# Tuning a nanobody against a bacterial cold-shock protein

The target is a bacterial member of the cold-shock DNA-binding protein family, whose small domains bind single-stranded nucleic acids.

Its sequence is: MLQEGKIKFFDSQKGFGFISPNEGNKDIFVHRNNVENLGFDQGLKDGEAVEFDVEETSKGLSAINVRSLA

The binder is a 125-residue nanobody, which starts as: EVQLVESGGGLVQPGGSLRLSCAASGVTLRIIAMGWFRQAPGKGREFVATHIPYDGGSRTNYADSVKGRFTISRDNAGNSVYLQMNSLRAEDTAVYYCLFILAEPGNDDELFLYWGQGTQVTVSS

Modelled complex:
Amino acid sequence: MLQEGKIKFFDSQKGFGFISPNEGNKDIFVHRNNVENLGFDQGLKDGEAVEFDVEETSKGLSAINVRSLA
Amino acid sequence: EVQLVESGGGLVQPGGSLRLSCAASGVTLRIIAMGWFRQAPGKGREFVATHIPYDGGSRTNYADSVKGRFTISRDNAGNSVYLQMNSLRAEDTAVYYCLFILAEPGNDDELFLYWGQGTQVTVSS
């Protein structure tokens, strides 16, 4: 289900980051391809509020349908 | 096969220091990032620090709770990553996991996360 959180960090050139959920205590991996409306080499700012879903994959938990709330 | 072995954990008094090491073997893919996460009892795994190599340098990122006290670095070969932990506090007590993020050449759309087995750090007076 949709969750809210804040970006721990996001590296726009490498295309990944981690999200700290507002509820819960596990930081969640995010790839840029799962961030809505993110342009080429654009990134999310540290501390930016986001909405997202969590998908369990063979590689662990990943954030999907990530969108900025700012 | 990629294998990550952490070491350097232990019991230390508040204000003390420890240096964690993570040695990677079997790394044949391109290293995108290296880092450290930690998991305290009853909590989820949280971000501590990353080292992201770039041509001619690197970028590092730290959780706010450890800035100024912890330093991430790597050896010259790039297959080991270290976490120097200074001014340790009881709240730093956790199992610390290293992370390598790898990618195949020419495929930055798929990243592979490899985690170590963890090393215990206990800060107690």

The site on the target centres on four phenylalanines in its strands: Phe9, Phe16, Phe18 and Phe29. Around them lie polar residues, including Asp11, Lys14, Asp27, His31 and Lys59.

Every structure and outcome here comes from computer prediction, with nothing measured at the bench. Mutations are always in the nanobody, and residues are numbered sequentially along each chain, without an antibody numbering scheme.

## 1. What do polar residues do at positions 32 and 50?

Ile32→Glu/Thr50→His alters CDR1, where Ile32 lies against the target's Lys14 and Phe16, and CDR2, where Thr50 meets its Phe9.

The pair scores below the starting design. No reliable binding geometry emerges, so there are no new contacts to read. A charge or a bulky polar ring may sit poorly against phenylalanines.

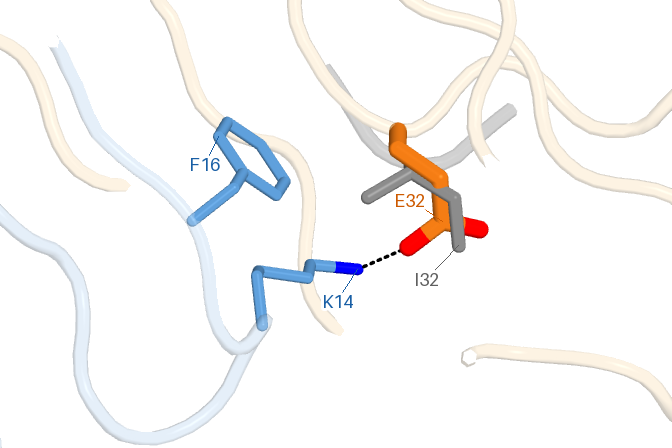
Ile32→Glu beside Lys14 and Phe16, with the old side chain gray, the new one orange and the target's residues blue, as in all the close-ups. Throughout, dashed lines are the polar contacts of just the one model drawn; the text counts only contacts that most of the models share.

## 2. How does CDR3 respond to glycine and proline?

In Asp109→Gly/Leu113→Pro, the outgoing aspartate only grazes the target's His31 and Asn33, while the leucine rests on its Phe29.

This design ranks lower than the start, and its placement on the target is uncertain. Glycine loosens a backbone and proline restricts it, so either could disturb the loop.

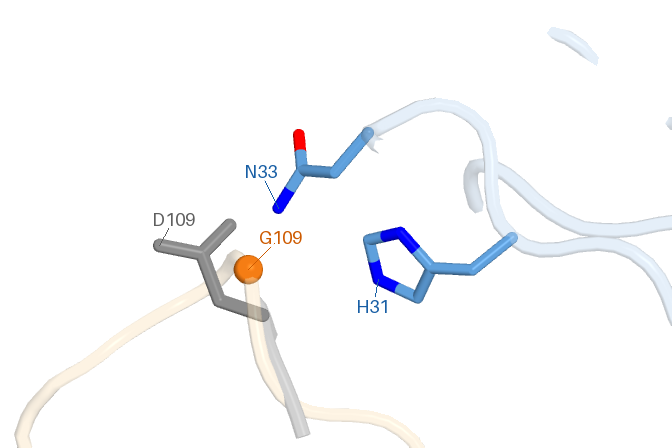
Asp109→Gly, with the target's His31 and Asn33.

## 3. What about aliphatic side chains at 50 and 112?

Thr50→Ile/Phe112→Leu replaces the threonine on the target's Phe9 and a CDR3 ring that leans on its Lys59.

The result scores above the start and becomes the running best. Ile50 reaches the target's Phe16 as well as Phe9, while Leu112 makes no consistent contact. Swapping a hydroxyl for hydrocarbon plausibly suits these rings, though neither mutation is tested alone.

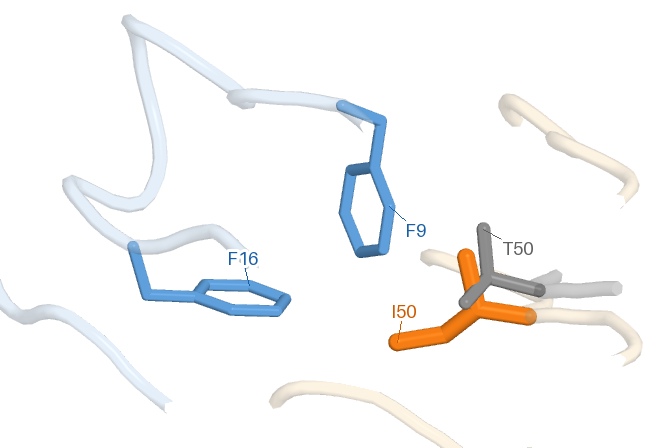
Thr50→Ile, with the target's Phe9 and Phe16.

## 4. How does a ring fare at position 52?

Ile52→Phe enlarges a CDR2 residue that nestles against the target's Asp11, Lys14 and Phe16.

It ranks far lower than the running best, and the model no longer settles on a convincing complex. The likeliest explanation is that the ring is too large for this spot.

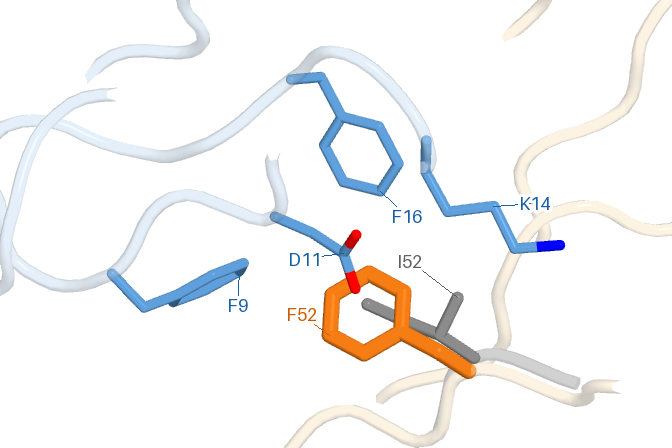
Ile52→Phe among the target's Phe9, Asp11, Lys14 and Phe16.

## 5. What does tyrosine do at position 111?

Leu111→Tyr changes a CDR3 side chain that touches the target's Phe16, Phe29 and His31.

The tyrosine ranks higher and is carried forward. It keeps those contacts, extends to the target's Lys14 and hydrogen-bonds to that residue's backbone. The nanobody's Arg30 also no longer sits close to the like-charged lysine. Tyrosine seems to fit because it offers a ring to aromatic neighbours and a hydroxyl to the polar rim.

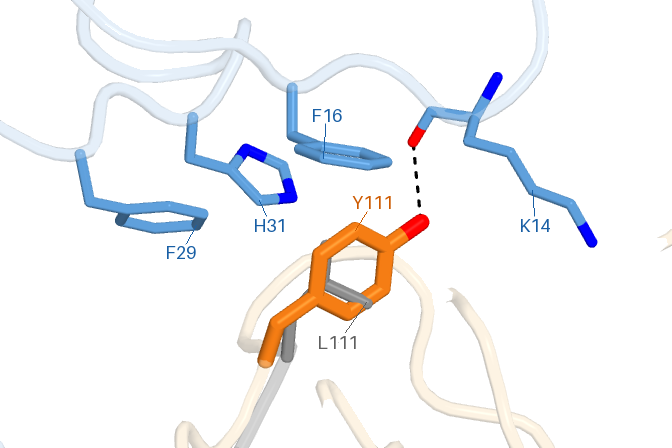
Leu111→Tyr, with the target's Lys14, Phe16, Phe29 and His31.

## 6. What follows from aspartate at 32 and leucine at 50?

Ile32→Asp/Ile50→Leu replaces two isoleucines, the first on the target's Lys14 and Phe16, the second on its Phe9 and Phe16.

Together they score below the running best. Leu50 keeps the same partners. Asp32 forms a salt bridge with Lys14 but loses Phe16, and the nanobody's Arg30 is back near that lysine. An exposed ion pair may not repay the lost nonpolar packing, although leucine's different shape could also matter.

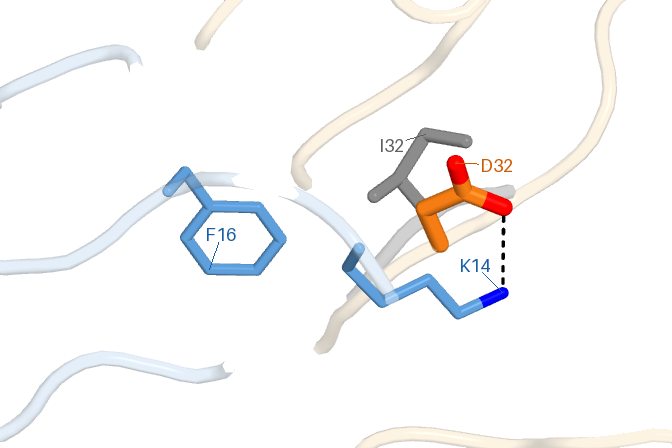
Ile32→Asp, with the target's Lys14 and Phe16.

## 7. What happens with tyrosine and glutamine late in CDR3?

Leu112→Tyr/Leu113→Gln swaps adjacent leucines. In the current model, Leu112 touches the target's Lys59, and Leu113 its Phe18 and Phe29.

This pair ranks higher, making it the new running best. Tyr112 stays on Lys59. Gln113 gives up Phe18 but lies against the target's Phe29 and Gly60, pairs backbone to backbone with Lys59, and hydrogen-bonds to the backbone of Leu61. The nanobody's Ile101 also gains Phe29, while its Arg45 comes near the target's like-charged Lys26. The new hydrogen bonds probably help fasten CDR3, but the two mutations share the credit.

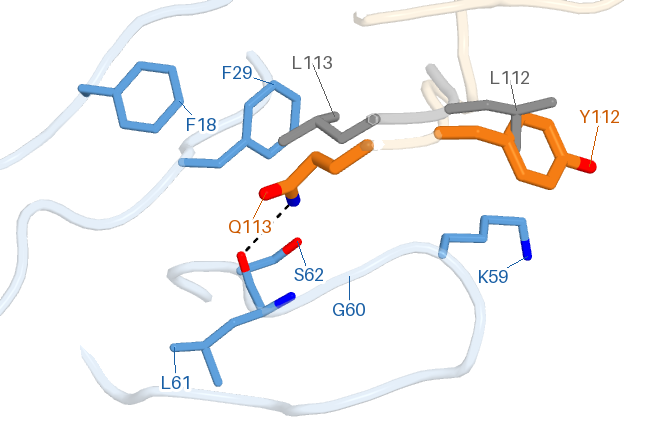
Leu113→Gln and Leu112→Tyr, with the target's Phe18, Phe29 and Lys59 through Ser62.

## 8. What if the acid moves from 110 to 112?

Glu110→Trp/Tyr112→Asp changes two residues that touch the target's Lys59, the glutamate through a salt bridge.

The variant scores below the running best. Trp110 merely brushes the target's His31, and Asp112 contacts Lys59 without forming a bridge. The nanobody's Asp109 gains a hydrogen bond to the target's Asn33, which may be too little to offset the weaker hold expected on the lysine.

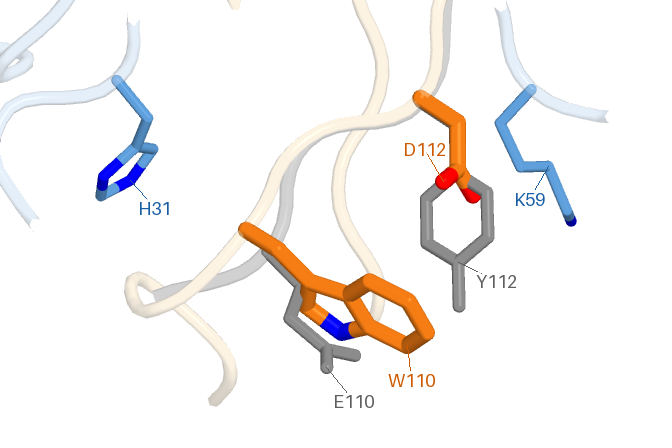
Glu110→Trp and Tyr112→Asp, with the target's His31 and Lys59.

## 9. How much does length matter at 108 and 113?

Asp108→Gln/Gln113→Asn lengthens one side chain and shortens another. Asp108 has a backbone hydrogen bond with the target's His31, and Gln113 engages its Phe29 and the stretch from Lys59 to Leu61.

The design ranks far lower. Those hydrogen bonds all survive, though Asn113 loses Gly60 and the nanobody's Arg30 again approaches the target's Lys14. Such modest shifts do not explain so large a drop.

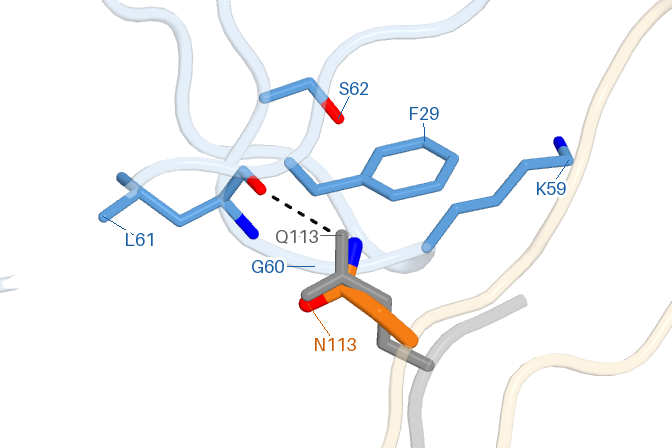
Gln113→Asn, with the target's Phe29 and Lys59 through Ser62.

## 10. What do a ring at 101 and an acid at 112 bring?

Ile101→Phe/Tyr112→Asp replaces a CDR3 isoleucine on the target's Phe16 and Phe29, along with the tyrosine on its Lys59.

This combination scores far below the running best. Yet Phe101 adds the target's Phe18, and Asp112 now forms a salt bridge with Lys59. The nanobody's Leu99 loses Phe18, hinting that the ring crowds out a neighbour, though the aspartate may contribute too.

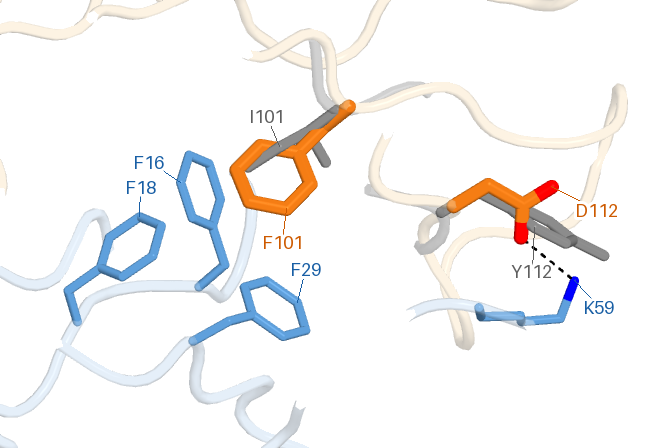
Ile101→Phe and Tyr112→Asp, with the target's Phe16, Phe18, Phe29 and Lys59.

## 11. How do flexible side chains behave at 52 and 112?

Ile52→Gln/Tyr112→Met alters the isoleucine between the target's Asp11, Lys14 and Phe16, and the tyrosine beside its Lys59.

The pair ranks lower. Gln52 hydrogen-bonds to Asp11 and retains Phe16 but leaves Lys14, which gains a backbone hydrogen bond with the nanobody's Ile32. Met112 still touches Lys59. Long, mobile side chains may cost more to hold in place.

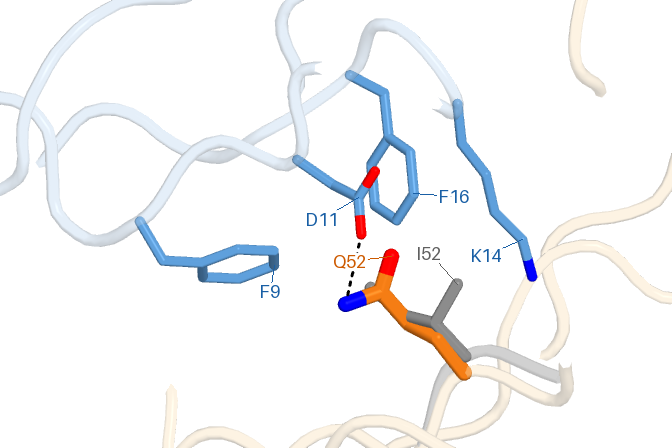
Ile52→Gln, with the target's Phe9, Asp11, Lys14 and Phe16.

## 12. What if two charged residues turn neutral?

Arg59→Tyr/Glu110→Gln changes the nanobody's Arg59, which forms a salt bridge with the target's Asp11, and its Glu110, which forms one with the target's Lys59.

The score falls far below that of the running best. Tyr59 hardly reaches Asp11, Gln110 touches the lysine without pairing charges, and the nanobody's Ile50 slips off the target's Phe16. At least one of these bridges probably matters.

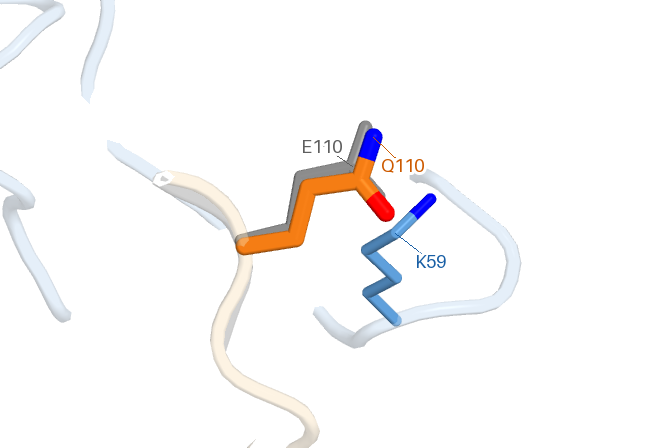
Glu110→Gln, with the target's Lys59.

## 13. What does leucine do at both 111 and 113?

Tyr111→Leu/Gln113→Leu restores two starting residues. Tyr111 spans the target's Lys14, Phe16, Phe29 and His31, while Gln113 lies along its Phe29 and Lys59 to Leu61.

The reversion ranks far lower. Leu111 loses Lys14, Leu113 keeps only Phe29, and the hydrogen bonds at both positions vanish. The nanobody's Ile101 also leaves Phe29. Nonpolar contact alone seems a poor substitute for anchoring to the target's backbone.

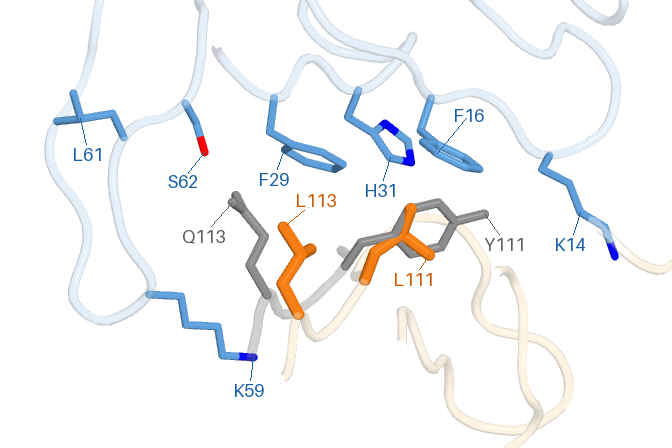
Tyr111→Leu and Gln113→Leu, with the target's Lys14, Phe16, Phe29, His31, Lys59, Leu61 and Ser62.

## 14. What comes of trimming positions 52 and 112?

Ile52→Thr/Tyr112→Phe shrinks the residue touching the target's Asp11, Lys14 and Phe16, and removes the hydroxyl from the ring on its Lys59.

The variant scores about level with the running best, which stays in place. Thr52 contacts only Lys14, and Phe112 remains on Lys59. Unless the effects cancel, a smaller branched residue is acceptable at 52 and the hydroxyl at 112 is dispensable.

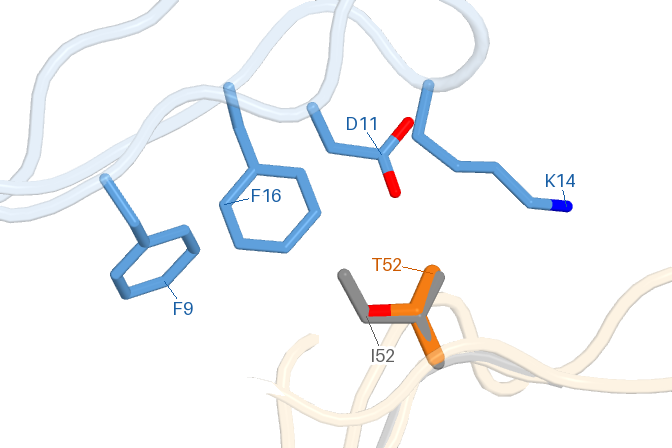
Ile52→Thr, with the target's Phe9, Asp11, Lys14 and Phe16.

## 15. How does phenylalanine sit at position 32?

Ile32→Phe puts a ring in place of the isoleucine on the target's Lys14 and Phe16.

It ranks far lower. Phe32 keeps both partners, but the nanobody's Tyr111 loses all contact with Lys14 and hydrogen-bonds to the target's His31 instead. The ring appears to push the tyrosine away from its anchor.

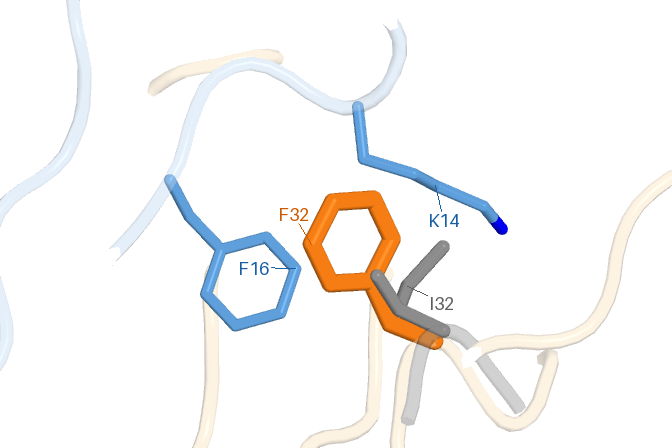
Ile32→Phe, with the target's Lys14 and Phe16.

## 16. What happens without the two tyrosines?

Tyr111→Leu/Tyr112→Phe replaces the tyrosine that hydrogen-bonds to the backbone of the target's Lys14, and its neighbour on the target's Lys59.

The design scores below the running best. Leu111 keeps the target's Phe16, Phe29 and His31 but loses Lys14, and Phe112 stays on Lys59. The nanobody's Glu110 loses its salt bridge, and its Arg30 nears Lys14 again. Given trials 5 and 14, position 111 is the likelier cause.

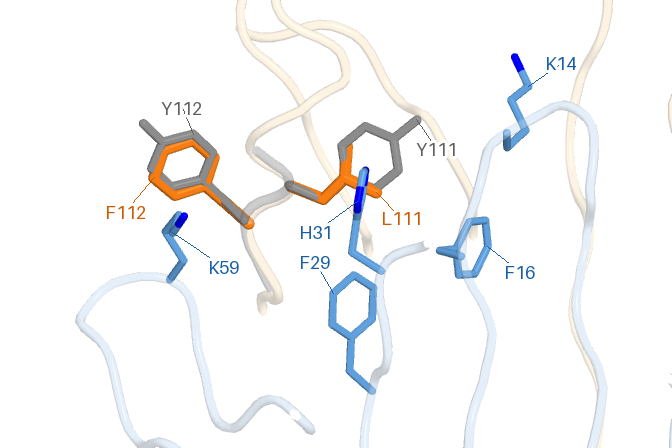
Tyr111→Leu and Tyr112→Phe, with the target's Lys14, Phe16, Phe29, His31 and Lys59.

## What this target wants

The best design overall comes from trial 7. It carries Thr50→Ile/Leu111→Tyr/Phe112→Tyr/Leu113→Gln, ranks far higher than the start and has a confidently predicted interface.

Its sequence is: EVQLVESGGGLVQPGGSLRLSCAASGVTLRIIAMGWFRQAPGKGREFVAIHIPYDGGSRTNYADSVKGRFTISRDNAGNSVYLQMNSLRAEDTAVYYCLFILAEPGNDDEYYQYWGQGTQVTVSS

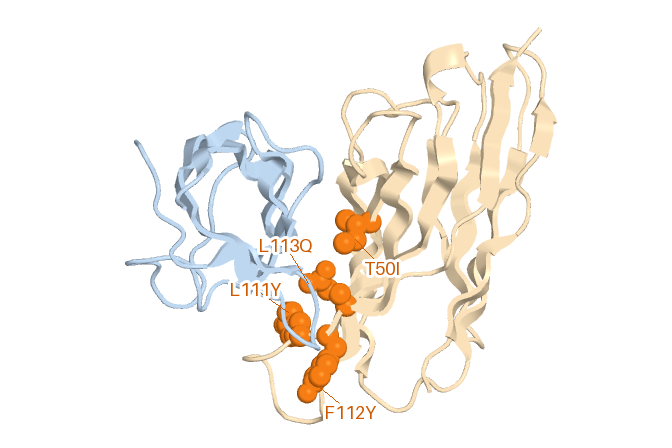
The final complex, with the target pale blue, the nanobody pale orange and the side chains that differ from the start as orange spheres.

The predictions favor closely fitted nonpolar cover for the target's phenylalanines. The nanobody's Ile32, Ile50, Ile52, Leu99 and Ile101 supply much of it, supported by framework residues Phe37 and Phe47, whose roles go untested. Threonine also appears acceptable at 52.

At the rim, they favor hydrogen bonds to the target's backbone: from the nanobody's Tyr111 to Lys14, and from its Gln113 to Lys59 and Leu61. Of these, only the tyrosine's benefit is shown in isolation. They also favor an aromatic ring at 112, and keeping the nanobody's Arg59 and Glu110 opposite the target's Asp11 and Lys59.

The predictions argue against phenylalanine at 32 or 52 and, less certainly because other mutations came along, against phenylalanine at 101, acids at 32 or 112, and glycine at 109 with proline at 113. An added contact or salt bridge is no guarantee of better predicted binding, especially when it displaces an existing one.